# Nanobody changes against dolichol-phosphate mannosyltransferase subunit 1

The target is eukaryotic dolichol-phosphate mannosyltransferase subunit 1: MASRKTSRPNRDSGDKYSVLLPTYNERENLPLIVWLLVKYFGESGFNYEIIVIDDGSPDGTLEVAEQLQKVYGEDKILLRPRAKKLGLGTAYIHGMKHASGNFIIIMDADLSHHGKKG

The starting nanobody, numbered sequentially along its chain: EVQLVESGGGLVKPGGSLRLSCAASGFTFSEFVMAWFRQAPGKEREFVSAIDWGGETHYVDSVKGRFTISRDNAKNSLYLQMNSLRAEDTAVYYCAAFDLLRLLEPNNHYWGQGTLVTVSS

All structures and binding effects here are computed, not measured.

## 1. What does changing the nanobody's aspartate 52 to proline do?

Asp52, in CDR2, lies against target Trp35 and forms a salt bridge with target Lys39. The predicted effect is strongly negative, so the starting nanobody remains the working design. The mutant cannot be placed reliably on the target. Proline removes the charge and may also distort the loop.

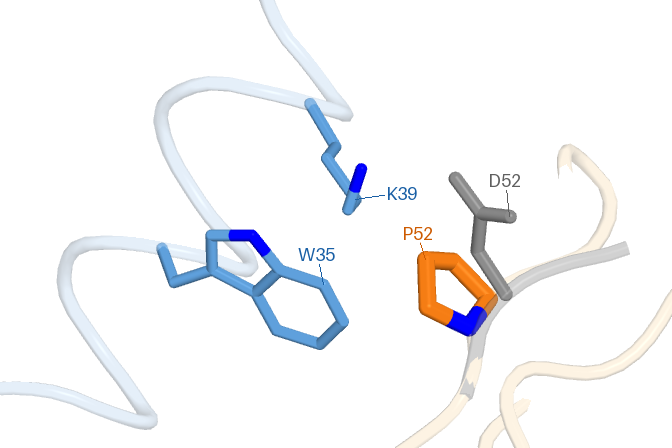
Aspartate 52 (gray) to proline (orange), overlaid on the earlier pose, with target Trp35 and Lys39 in blue. Only one of the repeated predictions is pictured each time, with dashes for its possible hydrogen bonds; the description keeps to bonds found in a majority of the models.

## 2. How does phenylalanine 98 to leucine fare with leucine 104 to isoleucine?

In CDR3, Phe98 touches target Leu36 and Leu111, while Leu104 meets target Tyr40, Ile105 and Met107. The pair underperforms in silico and is dropped. Its binding position is uncertain. Either new shape could fit this hydrophobic surface less closely, but their effects cannot be separated.

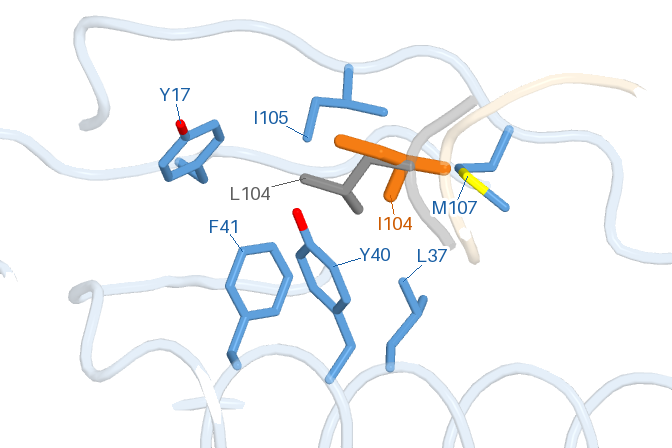
Leucine 104 to isoleucine, with target residues including Tyr40, Ile105 and Met107.

## 3. What about leucine 103 to isoleucine with histidine 109 to proline?

CDR3's Leu103 rests on target Leu36, Leu37, Tyr40 and Met107. His109, in the same loop, hydrogen-bonds to the target backbone at Leu111, His114 and Lys116. A large predicted loss follows, and no dependable complex emerges. Proline lacks both histidine's polar ring and a backbone NH, so it probably disrupts those bonds, though isoleucine may also contribute.

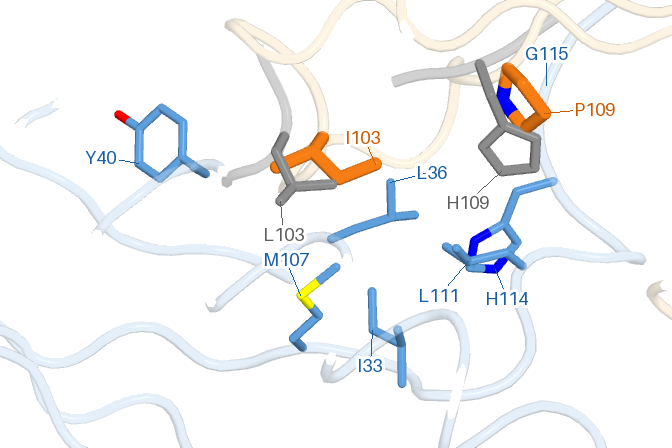
Leucine 103 to isoleucine and histidine 109 to proline, with target Leu36, Tyr40, Leu111 and His114.

## 4. What follows from leucine 103 to valine?

Here only the nanobody residue lying on target Leu36, Leu37, Tyr40 and Met107 changes. Predicted binding is greatly reduced, and the mutant's placement is unclear. Valine is hydrophobic too, but it is shorter and branches nearer the backbone, so it probably cannot span this patch.

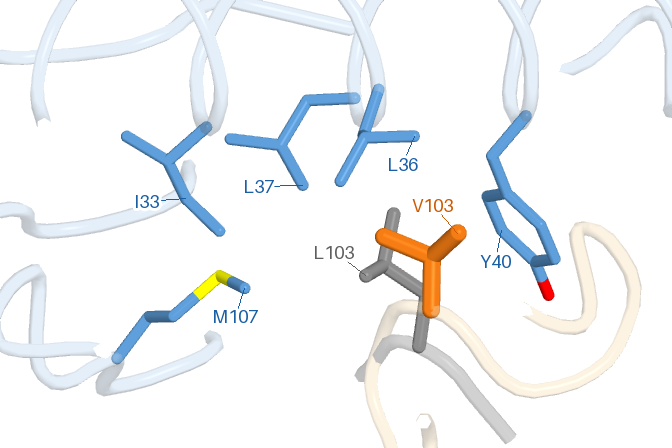
Leucine 103 to valine, with target Leu36, Leu37, Tyr40 and Met107.

## 5. What do aspartate 52 to tyrosine and threonine 57 to isoleucine do together?

In CDR2, Asp52 contacts target Trp35 and Lys39, while Thr57 only grazes that tryptophan. The combination is computed to be highly unfavorable and yields no trustworthy contacts. Replacing a small acid with a bulky neutral ring is a plausible cause, although this mutant does not isolate it.

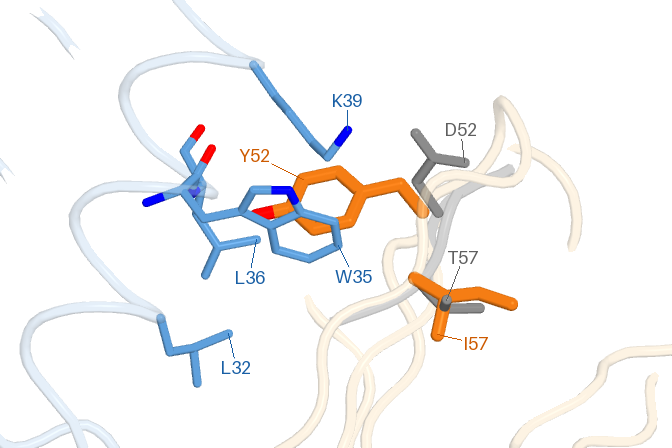
Aspartate 52 to tyrosine and threonine 57 to isoleucine, overlaid on the earlier pose near target Trp35 and Lys39.

## 6. How does leucine 101 to lysine fare?

Leu101, in CDR3, makes no lasting contact with the target. The predicted effect is positive, and Lys101 enters the working design. The lysine just brushes target Tyr40, while nanobody Leu103 loses touch with target Met107. These contacts do not explain the gain, though a charged side chain may suit an exposed position better.

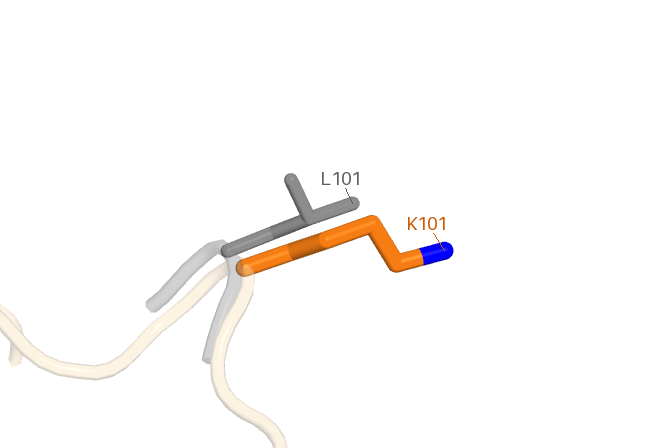
Leucine 101 to lysine, with no target residue near enough to draw.

## 7. What about valine 33 to glutamate with leucine 100 to proline?

CDR1's Val33 sits against target Trp35 and Leu36, and CDR3's Leu100 against target Leu36, Lys39 and Tyr40. This mutant underperforms badly in silico and has no well-defined position on the target. Burying a charge on a nonpolar surface, constraining the loop with proline, or both could be responsible.

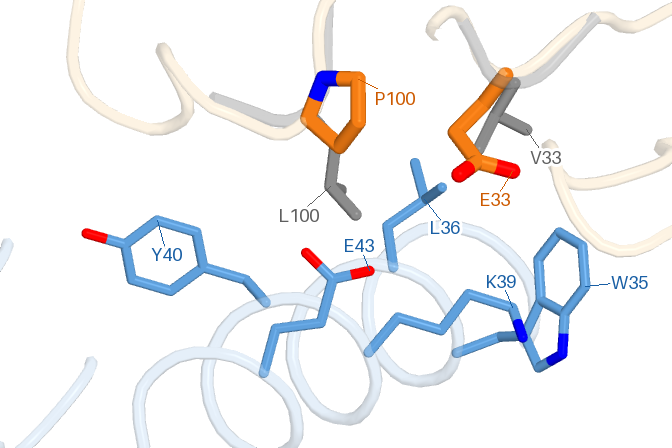
Valine 33 to glutamate and leucine 100 to proline, overlaid on the earlier pose near target Trp35, Leu36, Lys39 and Tyr40.

## 8. What does glutamate 56 to aspartate do?

CDR2's Glu56 leans on target Trp35, hydrogen-bonds to it and forms a salt bridge with target Lys39. Predicted binding is essentially unchanged, and the working design keeps glutamate. The shorter aspartate leaves the tryptophan but retains the salt bridge, suggesting that charge matters more than reach.

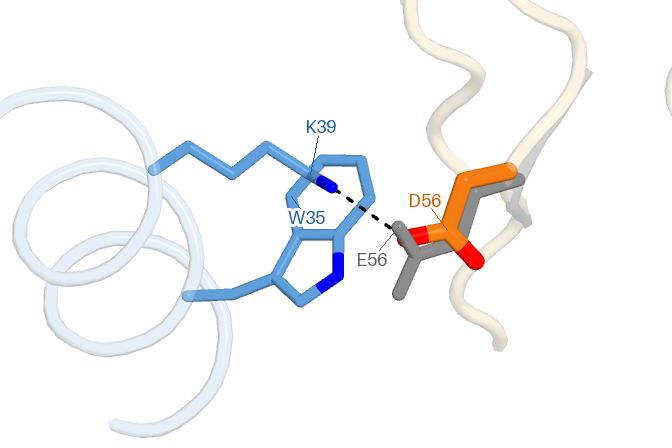
Glutamate 56 to aspartate, with target Trp35 and Lys39.

## 9. What follows from leucine 100 to valine with asparagine 107 to glutamine?

In the working design's CDR3, Leu100 touches target Leu36, Lys39 and Tyr40, and Asn107 touches target Lys116. The pair brings a predicted gain, and both changes are carried forward.

Val100 gives up target Leu36, while Gln107 stays against target Lys116. Elsewhere, nanobody Trp53 gains contact with target Lys39, and nanobody Arg102 is no longer close to target Lys116. The loop may settle with less repulsion between positive charges, but this mutant cannot show which change is responsible.

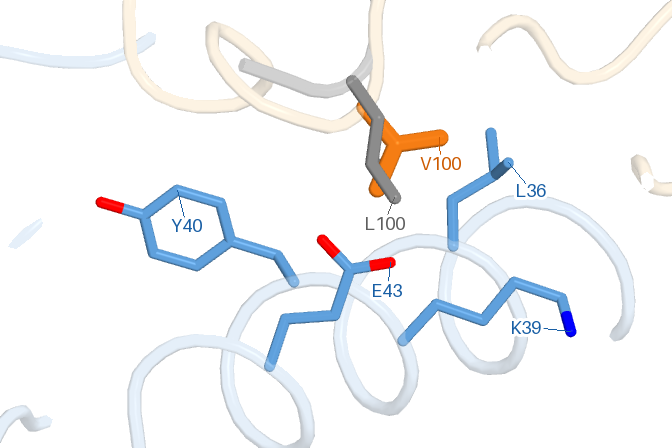
Leucine 100 to valine, with target Leu36, Lys39, Tyr40 and Glu43.

## 10. What does changing valine 100 back to leucine do?

The nanobody's Val100 rests on target Lys39 and Tyr40. With Gln107 still present, the reversal is computed to be unfavorable, so valine itself helps and stays. Leucine regains target Leu36, yet its extra bulk may fit less comfortably against this helix.

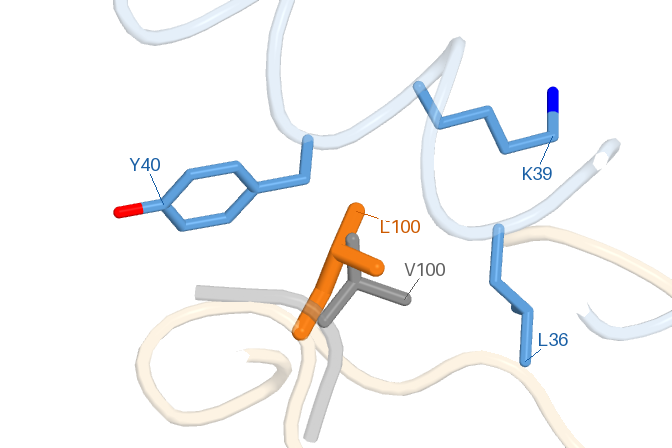
Valine 100 to leucine, with target Leu36, Lys39 and Tyr40.

## 11. How does proline 106 to phenylalanine fare?

Pro106, in CDR3, has no consistent partner on the target. Predicted binding is reduced. Phenylalanine finds no steady partner either, so contacts offer no explanation. Proline's rigidity may help hold the loop in shape.

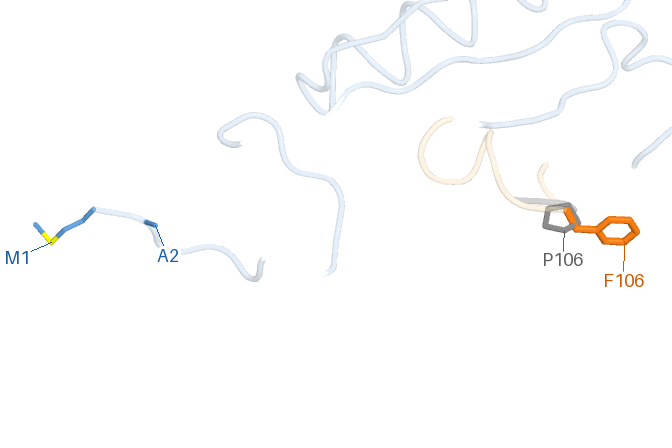
Proline 106 to phenylalanine, with target Met1 and Ala2.

## 12. What about valine 33 to leucine?

The nanobody's Val33 meets target Trp35 and Leu36. The result is a large predicted loss, even though leucine keeps those neighbors and adds target Lys39. The longer side chain probably crowds a spot where the nanobody lies close to the helix.

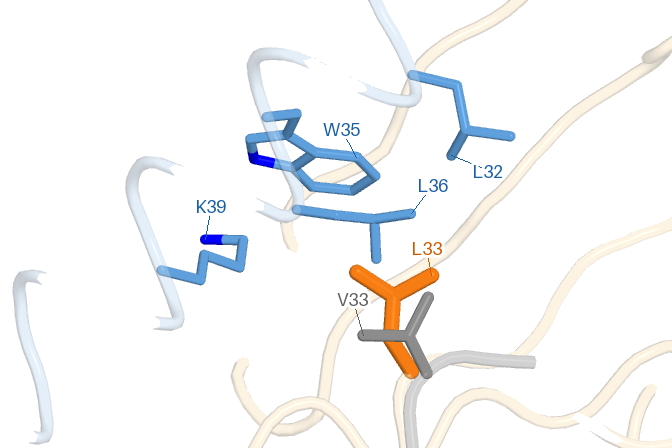
Valine 33 to leucine, with target Leu32, Trp35, Leu36 and Lys39.

## 13. What does tyrosine 110 to glutamine do?

Tyr110, at the end of CDR3, lies along target Lys116. The predicted effect is sharply negative. Glutamine hardly reaches the lysine, and nanobody Arg45 comes near the like-charged target Lys117. Nanobody Leu104 also trades target Tyr17 for Met107. The aromatic ring likely gives Lys116 a broad resting surface that glutamine cannot supply.

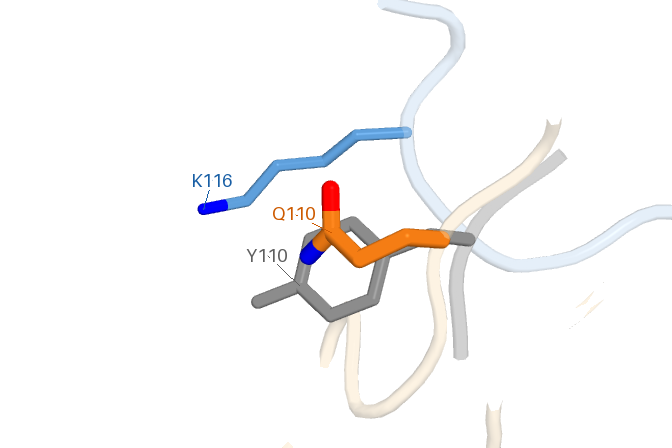
Tyrosine 110 to glutamine, with target Lys116.

## 14. What follows from alanine 50 to aspartate?

CDR2's Ala50 tucks against target Trp35. Predicted binding is much reduced, and the modelled complex is unreliable. Aspartate probably forces bulk and charge into a space suited to a methyl group.

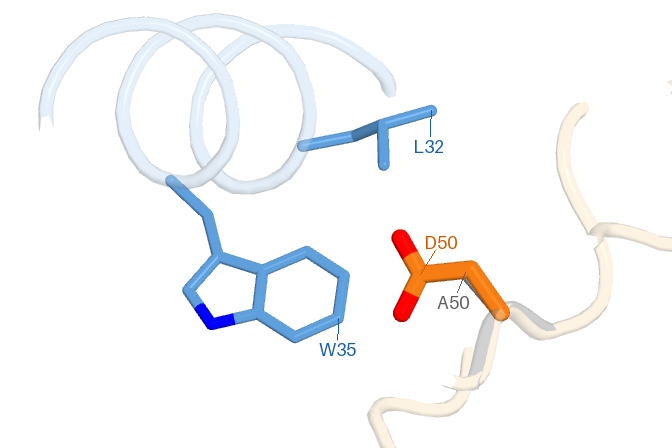
Alanine 50 to aspartate, overlaid on the earlier pose near target Leu32 and Trp35.

## 15. How does glutamate 56 to tryptophan fare?

The nanobody's Glu56 hydrogen-bonds to target Trp35 and pairs with target Lys39. The mutant underperforms the working design in silico. The new ring touches Trp35 but makes neither polar interaction. Meanwhile, nanobody Val33 gains target Lys39 and nanobody Gln107 loses target Lys116. Since aspartate is tolerated here, the missing salt bridge is the likely cost.

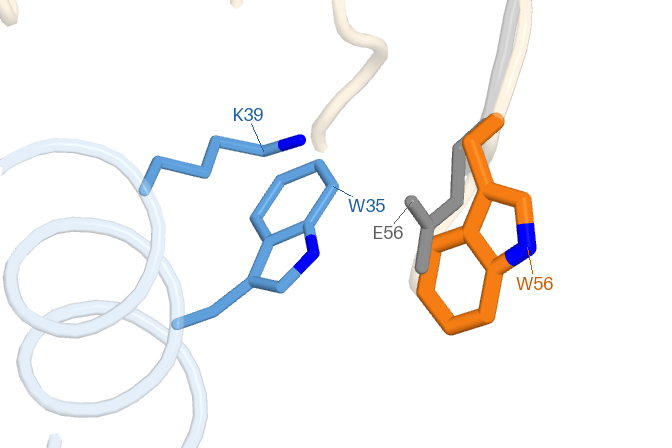
Glutamate 56 to tryptophan, with target Trp35 and Lys39.

## 16. What about leucine 103 to alanine?

The nanobody's Leu103 now covers target Leu36, Leu37 and Tyr40. The change is computed to be very unfavorable and leaves the binding position in doubt. As with valine, a shorter side chain probably leaves this hydrophobic patch unfilled.

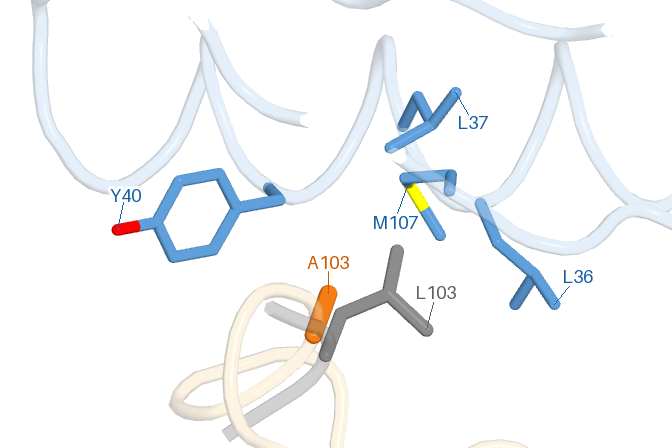
Leucine 103 to alanine, with target Leu36, Leu37, Tyr40 and Met107.

## 17. What does aspartate 52 to tyrosine do alone?

The nanobody's Asp52 still touches target Trp35 and pairs with target Lys39. The predicted loss is large even with nanobody Thr57 intact, and no convincing complex forms. Tyrosine and proline both remove the negative charge, which suggests that the salt bridge matters, though shape may count too.

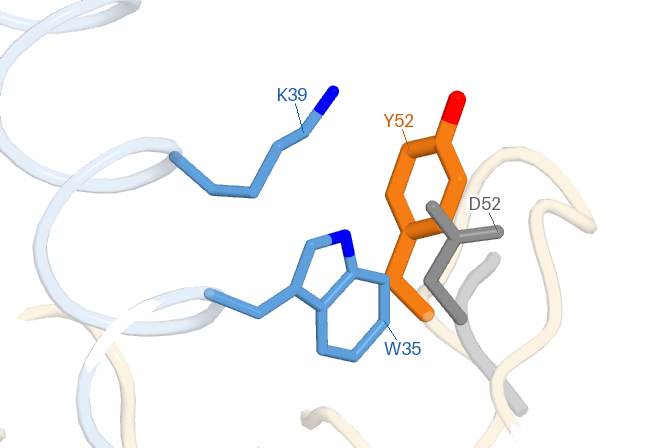
Aspartate 52 to tyrosine, with target Trp35 and Lys39.

## 18. What follows from histidine 58 to leucine?

CDR2's His58 touches target Trp35 and hydrogen-bonds to it. Predicted binding is improved, and Leu58 joins the working design. Leucine gives up the hydrogen bond but spreads across target Pro31, Leu32 and Trp35, a nonpolar surface that probably suits it better than it does histidine.

In the nanobody framework, Glu46 and Phe47 now meet target Glu28, and Phe47 gains a backbone hydrogen bond to target Asn29. Nanobody Leu104 and Gln107 lose target Tyr17 and Lys116, respectively.

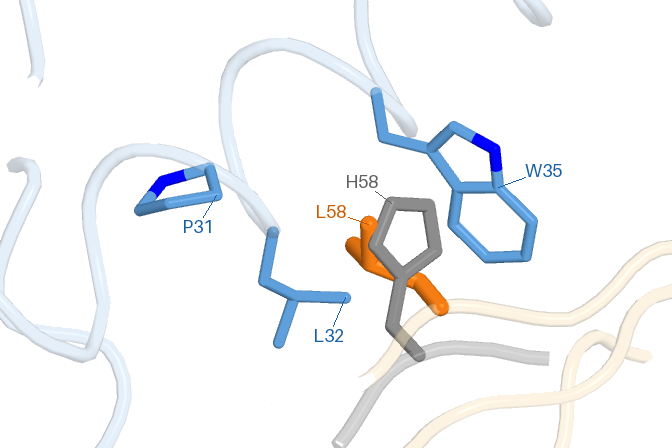
Histidine 58 to leucine, with target Pro31, Leu32 and Trp35.

## Which design ranks highest?

The best design combines leucine 101 to lysine, leucine 100 to valine, asparagine 107 to glutamine and histidine 58 to leucine. It far outperforms the starting nanobody in silico, and its interface is predicted with confidence.

Its sequence is: EVQLVESGGGLVKPGGSLRLSCAASGFTFSEFVMAWFRQAPGKEREFVSAIDWGGETLYVDSVKGRFTISRDNAKNSLYLQMNSLRAEDTAVYYCAAFDVKRLLEPQNHYWGQGTLVTVSS

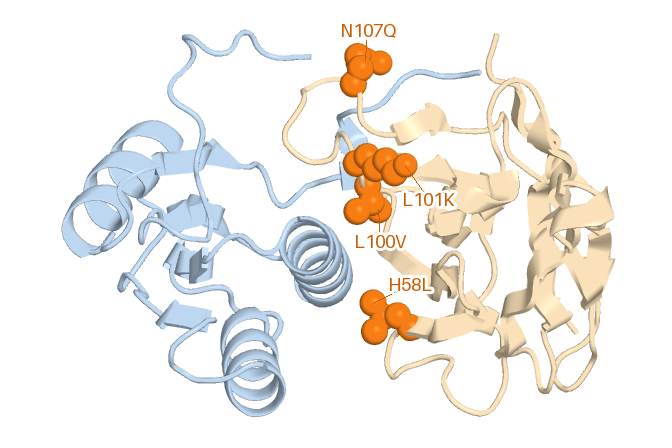
The whole final complex, with the target pale blue, the nanobody pale orange and the changed side chains as orange spheres.

## What does this target want from a binder?

The predictions favor closely sized hydrophobic side chains along the target helix from Pro31 to Tyr40. On the nanobody, that means small Val33, Ala50 and Val100, longer Leu58 and Leu103, and Phe98 and Leu104, which are tested only together. They also favor acids facing target Lys39: aspartate at 52, and glutamate or aspartate at 56.

At the target loop from His114 to Gly118, the modelled nanobody uses aromatic Tyr110 against target Lys116. Its His109 and Trp111 hydrogen-bond to the target backbone, though neither is tested alone. Away from steady contact, the predictions prefer lysine at 101 and proline at 106.

They disfavor shortening Leu103, enlarging Val33 or Val100, putting aspartate at 50, removing the acid at 52 or 56, and losing the ring at 110. Every mutant with a new proline at a contact position also shows a large predicted loss. Touching more of the target does not by itself improve predicted binding, as leucine at 33 and at 100 illustrates.